# Side-chain swaps in a nanobody against a tyrosine recombinase

The target was a tyrosine recombinase from Enterobacterales.

Target sequence, possibly a single domain: MPNRRYLTESEVHRLLVAAKQGRNPERDCCLIWMCYIHGCRVSEISHWRLSDVDFASECIYIHRLKNGFSTIHPLYPIEKEVLFSWIAKRSSYKNAESDWVFLSRNGNRISRQVMTPTY

Starting nanobody, numbered sequentially along the chain: QVQLVESGGGLVQAGGSLRLSCAASGSISSFIVMGWYRQAPGKQRELVAVITIIGKTYYADSVEGRSTISSDNAKNTVYLQLSSLKPEDTAVYYCNAQRQFRYGDGEEPNYWGQGTQVTVSS

Here is the predicted structure of the unmutated complex.
Amino acid sequence: MPNRRYLTESEVHRLLVAAKQGRNPERDCCLIWMCYIHGCRVSEISHWRLSDVDFASECIYIHRLKNGFSTIHPLYPIEKEVLFSWIAKRSSYKNAESDWVFLSRNGNRISRQVMTPTY
Amino acid sequence: QVQLVESGGGLVQAGGSLRLSCAASGSISSFIVMGWYRQAPGKQRELVAVITIIGKTYYADSVEGRSTISSDNAKNTVYLQLSSLKPEDTAVYYCNAQRQFRYGDGEEPNYWGQGTQVTVSS
């Protein structure tokens, strides 16, 4: 049985197309890009905090789930583009004063199910 | 402590225009997002428009196509140009700014102005 694996370039393109047609395009596009660039699972990215992002130094502290250490990753220009597009839209979500980067419409930290493609 | 001061409100006829200004007492480059909210009597406060530190914008549907948000870093000021004003735009308009969260000091990341009244007569 294949284990869960990181996204391929082809998968990213398909997911981005689907996200742009969905109900939360800016959020979901940002999530997809972050999974791809940083090689992170959705469950890891769903725990990102704004306080973990250092915009001045253009880096992010990534906390691995379960038995992992935090690592410092650079934020590349494409990441800043998609992140700030999401941050602008995020201001319209409930509980936008939260430290969670990714919010559900109800203002909670997003769950893994929100990011599962609907077939 | 950064203070936000709104100006540019007032009475205007329907179809008219206003430019709201939000001047910050410190550099706006310390805020990751700034913007405008409004509250009409008896209603919940609602988002109008925001601009991020890199210039990405978002507009509420109610003002899209008739508003423009912009910033002037040299003047530490964010502007909201409203045009084609309607009586439904009557509200107190509040400036908001969110600074980057910091470890060990995550409290009070949001700053609010005192508000400026906009009244649109028919």

All structures and binding effects here were predicted, not measured, and may be mistaken.

## Design 1: I32→V, T52→L, Y58→F and Y103→H

Predicted affinity was much lower with I32→V in CDR1, T52→L and Y58→F in CDR2, and Y103→H in CDR3. In the starting nanobody, I32 had rested on target F55, T52 and Y58 had lain along the target helix spanning F84 to S92, and Y103 had hydrogen-bonded to target D52 and H63. The variant could not be placed reliably, so the contacts offered no explanation.

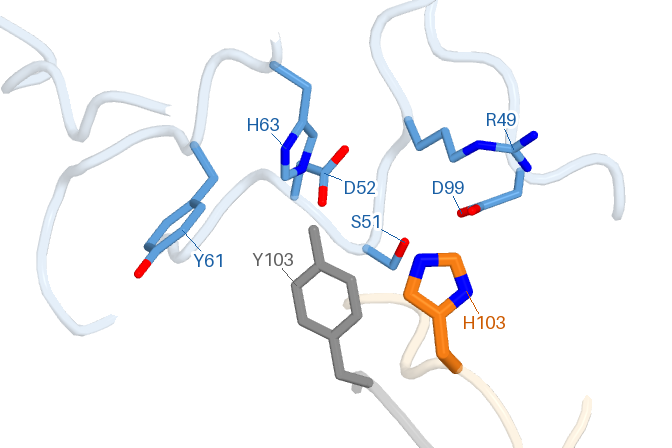
Y103→H near target D52, Y61 and H63, with the old side chain gray, the new one orange and target residues blue. Throughout, dashed lines are the polar contacts of just the one model drawn; the description keeps to bonds found in a majority of the models.

## Design 2: Y58→E

The single CDR2 swap Y58→E made the modelled interaction far weaker. The tyrosine had packed against target A88, K89 and S92, and no dependable binding geometry emerged for the glutamate. A carboxylate is costly to strip of water, which may have made it a poor fit against this helix.

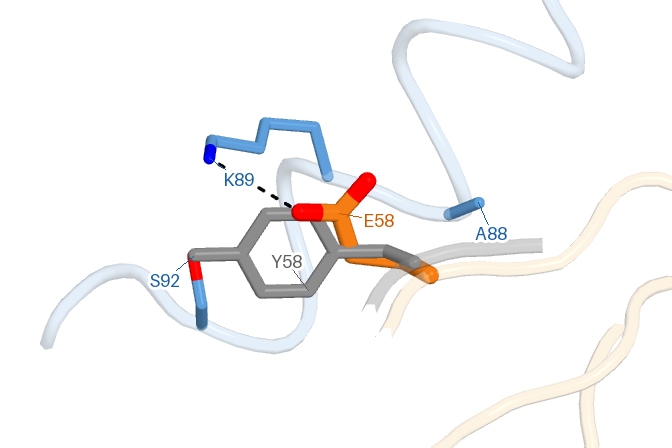
Y58→E beside target A88, K89 and S92.

## Design 3: I32→Y, I54→L, Y58→E and F101→L

Combining I32→Y, I54→L, Y58→E and F101→L lowered predicted affinity, and the starting nanobody remained the incumbent. Binder Y32 added contacts with target L50 and I87, L54 reached target K80, and E58 formed a salt bridge with target K89. In CDR3, however, F101 had covered target L50, S51 and D99, whereas leucine only grazed S51. That loss may have offset the gains. The drop was smaller than with Y58→E alone, so the other swaps together partly compensated for it.

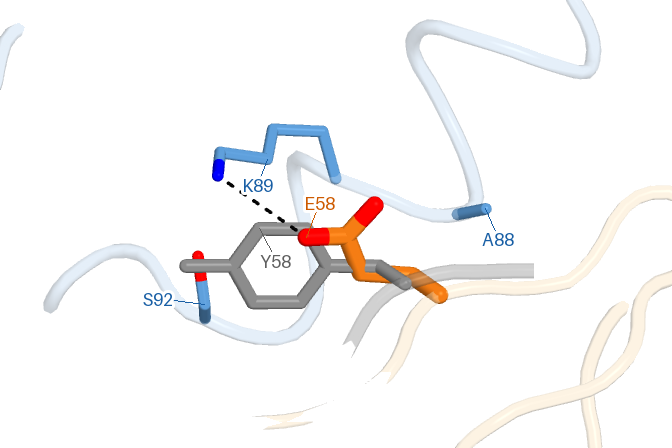
The Y58→E swap of this design, with target A88, K89 and S92.

## Design 4: Q98→M and F101→Y

The modelled interaction became much weaker after the CDR3 swaps Q98→M and F101→Y. Binder Q98 had made only glancing contact with target L50 and A96, while F101 had sat against target L50, S51 and D99. Either the lost amide or the added hydroxyl could have mattered, but the predicted complex was too uncertain to say.

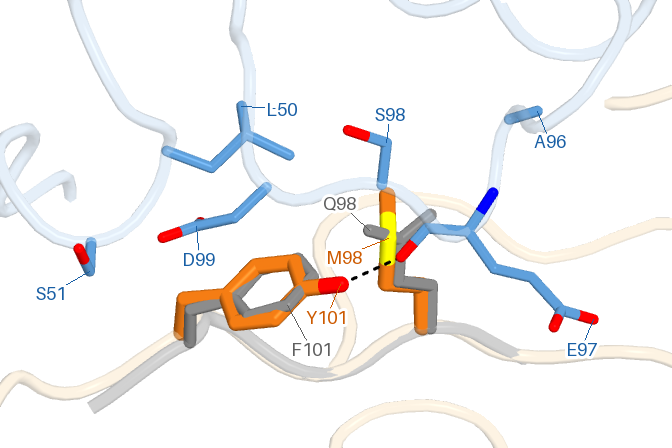
F101→Y and Q98→M among target L50, S51 and A96 to D99.

## Design 5: Q100→L

On its own, Q100→L in CDR3 gave far lower predicted affinity. The glutamine had hydrogen-bonded to the backbone of target V53 while leaning on target F55. Leucine could offer a nonpolar surface but no side-chain hydrogen bond. Although the variant had no trustworthy pose, the result suggested that this position needed a polar group.

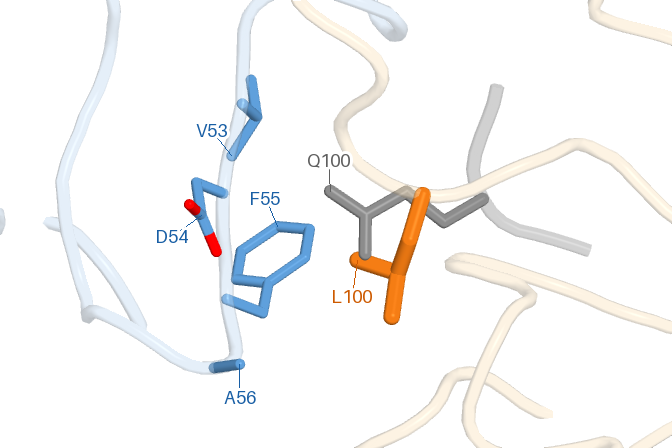
Q100→L next to target V53, D54, F55 and A56.

## Design 6: Q100→D and F101→R

With Q100→D and F101→R in CDR3, predicted affinity was higher, and this design became the incumbent. Binder R101 kept the phenylalanine's contacts with target L50, S51 and D99, adding a salt bridge to D99 and hydrogen bonds to the target backbone at E97 and S98. Arginine can pack with its stem while bonding through its charged tip, which probably suited this acidic loop.

Binder D100 bonded to the backbone of target F55 instead of V53, despite lying near the like charge of target D54. The unchanged binder R102 also gained contacts with target S51, V53 and D54. Neither swap was tested alone, so they shared the credit.

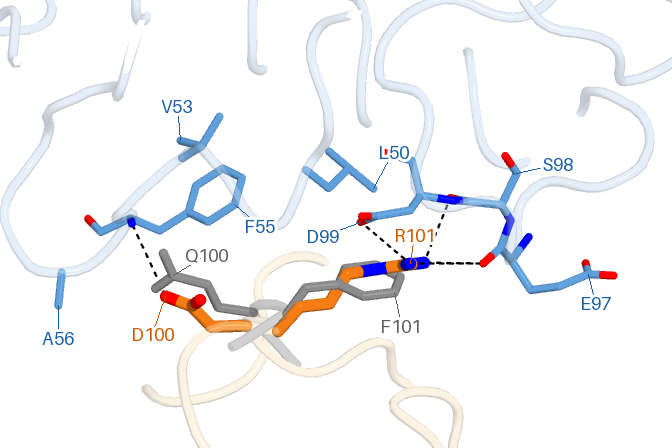
F101→R and Q100→D with target L50, V53, F55 and E97 to D99.

## Design 7: Y58→N

Y58→N in CDR2 strengthened the modelled interaction and was carried forward. The asparagine gave up the tyrosine's packing on target S92, but stayed against target A88 and K89 and hydrogen-bonded to the A88 backbone. Elsewhere, binder R102 lost a salt bridge to target D54. A short, neutral amide can donate a hydrogen bond to a backbone carbonyl, as glutamate cannot, which may explain why the two replacements fared differently.

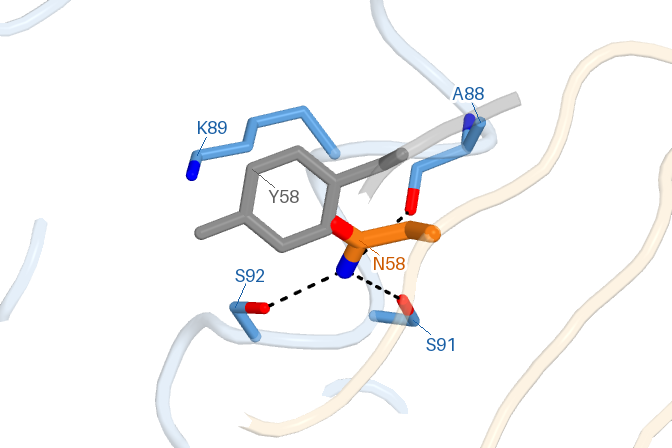
Y58→N against target A88, K89, S91 and S92.

## Design 8: V50→M, T52→R, T57→Y and N58→S

Four CDR2 swaps, V50→M, T52→R, T57→Y and N58→S, left predicted affinity far below the incumbent's. Binder V50, T52 and N58 had all pressed on target A88, and T57 had brushed it. Three larger side chains may have crowded the helix, although no reliable complex was obtained to confirm this.

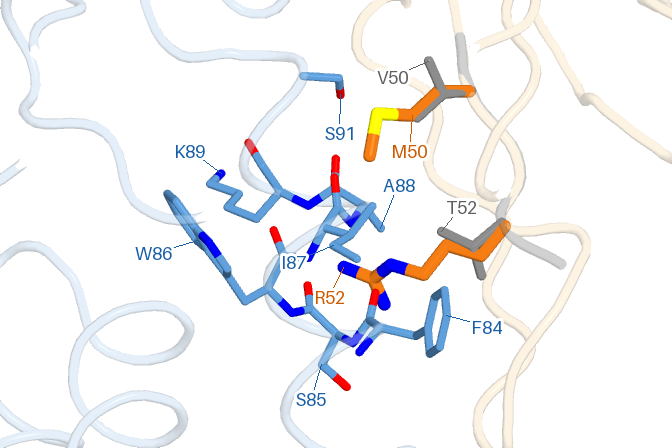
T52→R and V50→M overlaid on the incumbent's pose, near target F84, I87, A88 and S91.

## Design 9: N58→P and R101→K

Pairing N58→P with R101→K greatly weakened the modelled interaction. In the incumbent, N58 bonded to the backbone of target A88, while R101 was by now modelled packing only on target S51. Proline cannot donate a hydrogen bond and restricts the main chain, and lysine keeps arginine's charge with fewer donors. Either could have contributed, as the variant's placement remained unresolved.

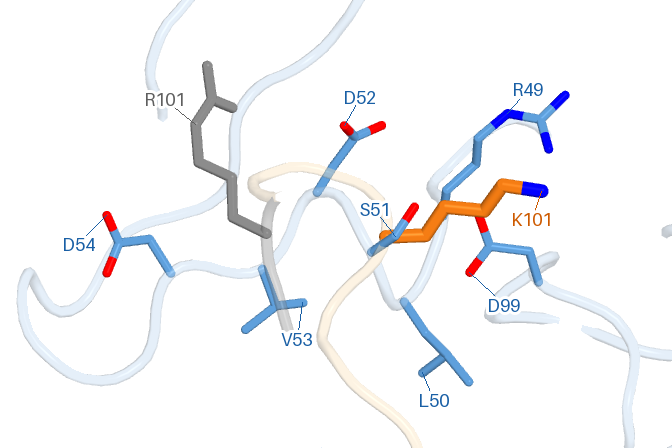
R101→K superimposed on the incumbent's pose, beside target S51, D52, D54 and D99.

## Design 10: I54→V, Q98→M, R101→G and N110→Q

Predicted affinity fell with I54→V in CDR2 and Q98→M, R101→G and N110→Q in CDR3. Binder V54 still met target F84, and Q110 made fuller contact with target E97. Methionine at 98 traded a hydrogen bond to the backbone of target A96 for packing on target L50, and G101 only skimmed target S51, where arginine had packed. The losses at 98 and 101 were plausible causes, but neither was isolated.

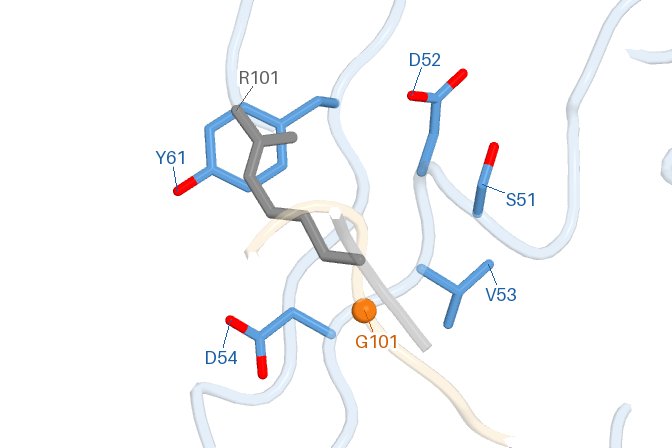
R101→G by target S51 to D54 and Y61.

## Design 11: I32→L, Q98→R, P109→Y and N110→Y

The modelled interaction grew stronger with I32→L in CDR1 and Q98→R, P109→Y and N110→Y in CDR3, and all four passed into the new incumbent. Where binder Q98 had bonded to the backbone of target A96, arginine also reached the backbones of target E97 and S98, formed a salt bridge with target D99 and lay against target L50. This fit to an acidic loop may have outweighed the nearby positive charge of target R90.

Binder L32 shifted from target F55 to V53 and F84. Y109 met target S51, where proline had held no steady contact, and Y110 settled against target E97. The unchanged binder D100 and R101 gained contacts too, so the benefit could not be assigned to one swap.

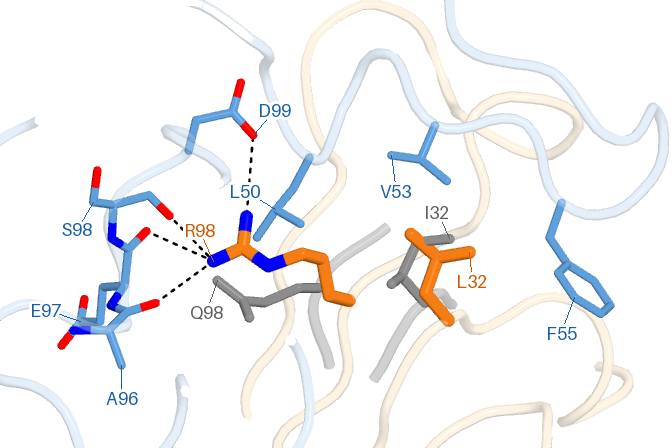
Q98→R and I32→L with target L50, V53, F55 and A96 to D99.

## Design 12: I53→F, T57→D, R101→N and Y109→F

I53→F, T57→D, R101→N and Y109→F together sharply lowered predicted affinity. The incumbent's R101 had packed on target D52, D54 and Y61, with a salt bridge to D52, whereas the shorter, neutral asparagine scarcely reached target S51. Neither new phenylalanine held a steady contact, so binder position 53 lost target F55 and F84, and position 109 lost target S51. Binder D57, like the threonine, stayed peripheral. Losses in both CDR2 and CDR3 probably added up.

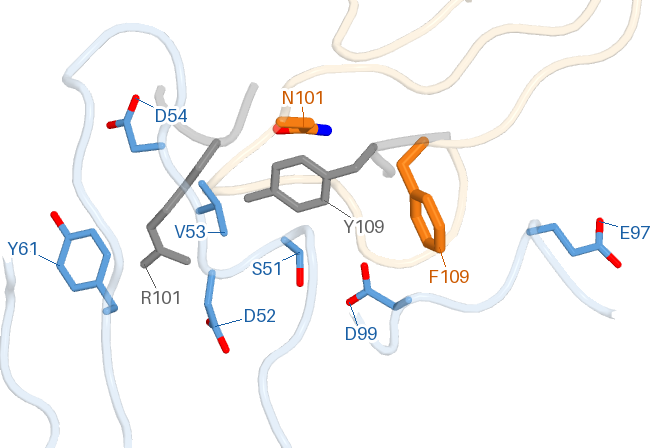
R101→N and Y109→F near target S51, D52, D54 and Y61.

## Design 13: V33→A, N58→H, Y103→R and Y110→H

A far weaker modelled interaction followed V33→A, N58→H, Y103→R and Y110→H. Histidine at 58 still touched target A88 and K89, but lacked the hydrogen bonds that the incumbent's asparagine made to target A88, S91 and S92. In CDR1, alanine at 33 nearly lost the valine's contact with target I87. Binder R103 found no lasting partner, H110 stayed on target E97, and D100 lost contacts with target D54 to A56. The missing hydrogen bonds were a likely part of the cost.

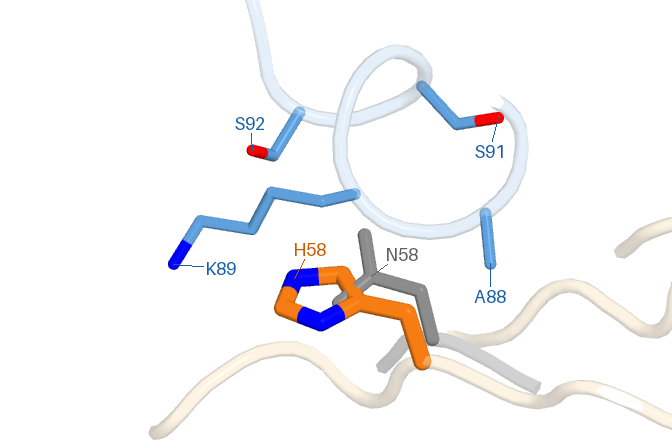
N58→H alongside target A88, K89, S91 and S92.

## Design 14: L32→I and V50→L

Predicted affinity was much lower after L32→I in CDR1 and V50→L in CDR2. Binder L32 had fitted against target V53 and F84, and V50 against target A88 and S91. Both swaps preserved nonpolar character, which pointed to shape or size, but without a credible pose this remained an inference.

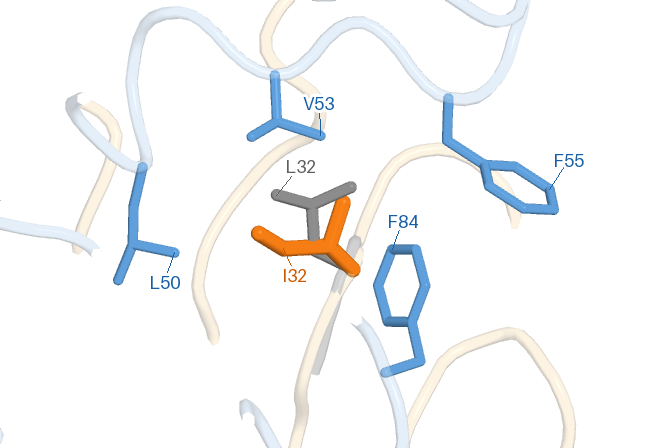
L32→I laid onto the incumbent's pose, among target L50, V53, F55 and F84.

## Design 15: D100→H

D100→H in CDR3 left predicted affinity essentially unchanged, and the incumbent was retained. The aspartate had hydrogen-bonded to the backbones of target F55 and A56, whereas histidine packed along target D52, V53 and D54. Neighbouring binder R101 lost contacts with those three residues and gained a backbone hydrogen bond to target S51. Relief from repulsion by target D54 may have balanced the lost bonds.

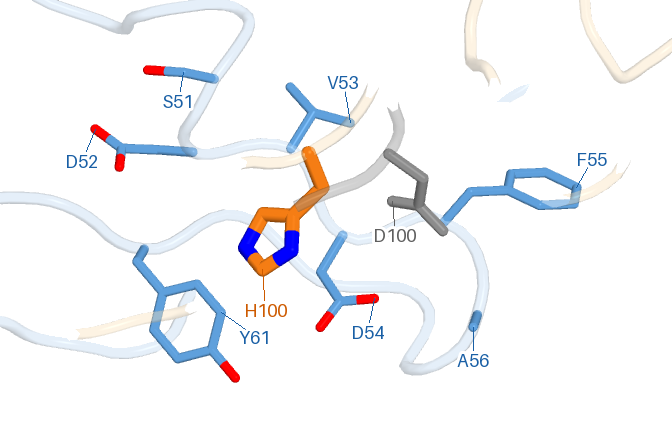
D100→H beside target S51 to A56 and Y61.

## Design 16: L32→R, K56→R, R98→K and D100→L

With L32→R, K56→R, R98→K and D100→L, the modelled interaction got much weaker. No convincing arrangement of the complex was found. Arginine at 32 brought a charge to a position that had faced nonpolar target V53 and F84, and leucine at 100 removed the group that bonded to the target backbone. The swaps at binder 56 and 98 kept their charge but reshaped the salt-bridge partners of target E81 and D99. Any of these could have contributed.

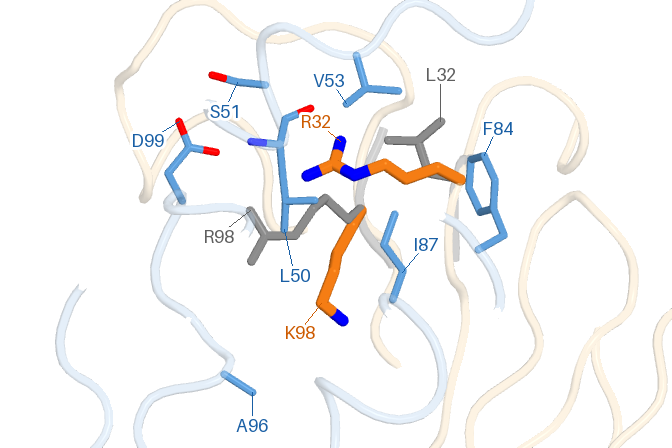
L32→R and R98→K placed on the incumbent's pose, with target L50, V53, F84, A96 and D99.

## The best design

Design 11 was the best overall, with far higher predicted affinity than the start. It carried I32→L, Y58→N, Q98→R, Q100→D, F101→R, P109→Y and N110→Y.

Final sequence: QVQLVESGGGLVQAGGSLRLSCAASGSISSFLVMGWYRQAPGKQRELVAVITIIGKTNYADSVEGRSTISSDNAKNTVYLQLSSLKPEDTAVYYCNARRDRRYGDGEEYYYWGQGTQVTVSS

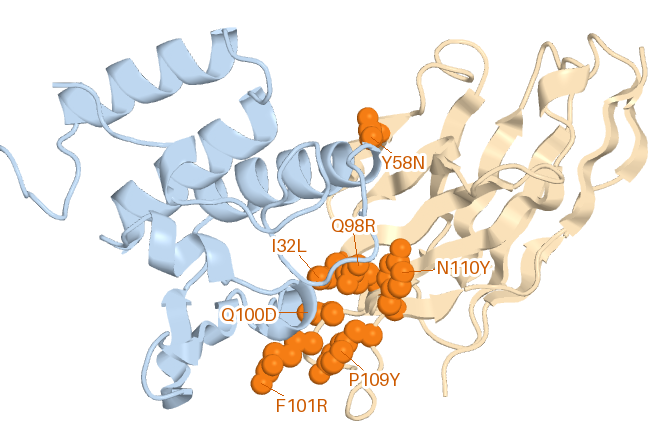
The whole final complex, with the target pale blue, the binder pale orange and the side chains that differ from the start as orange spheres.

## What the target wanted from a binder

The predictions favored aliphatic side chains at binder 32, 33, 53 and 54 over the nonpolar patch of target V53, F55, F84 and I87. Around target A88 they favored compact residues: binder V50, T52 and a hydrogen-bonding N58, the only retained swap tested alone. Binder K56 paired with target E81 on the same helix.

In CDR3, the predictions favored arginines at 98 and 101, facing target D99 and D52, and a polar residue at 100, where aspartate and histidine scored alike. Tyrosines at 109 and 110 added packing on target S51 and E97.

The clearest things to avoid were glutamate at binder 58 and leucine at 100, each of which alone greatly lowered the starting design's predicted affinity. Larger residues at 50, 52 or 53, a charge at 32, and replacements for either arginine were also disfavored, though only in combination with other swaps.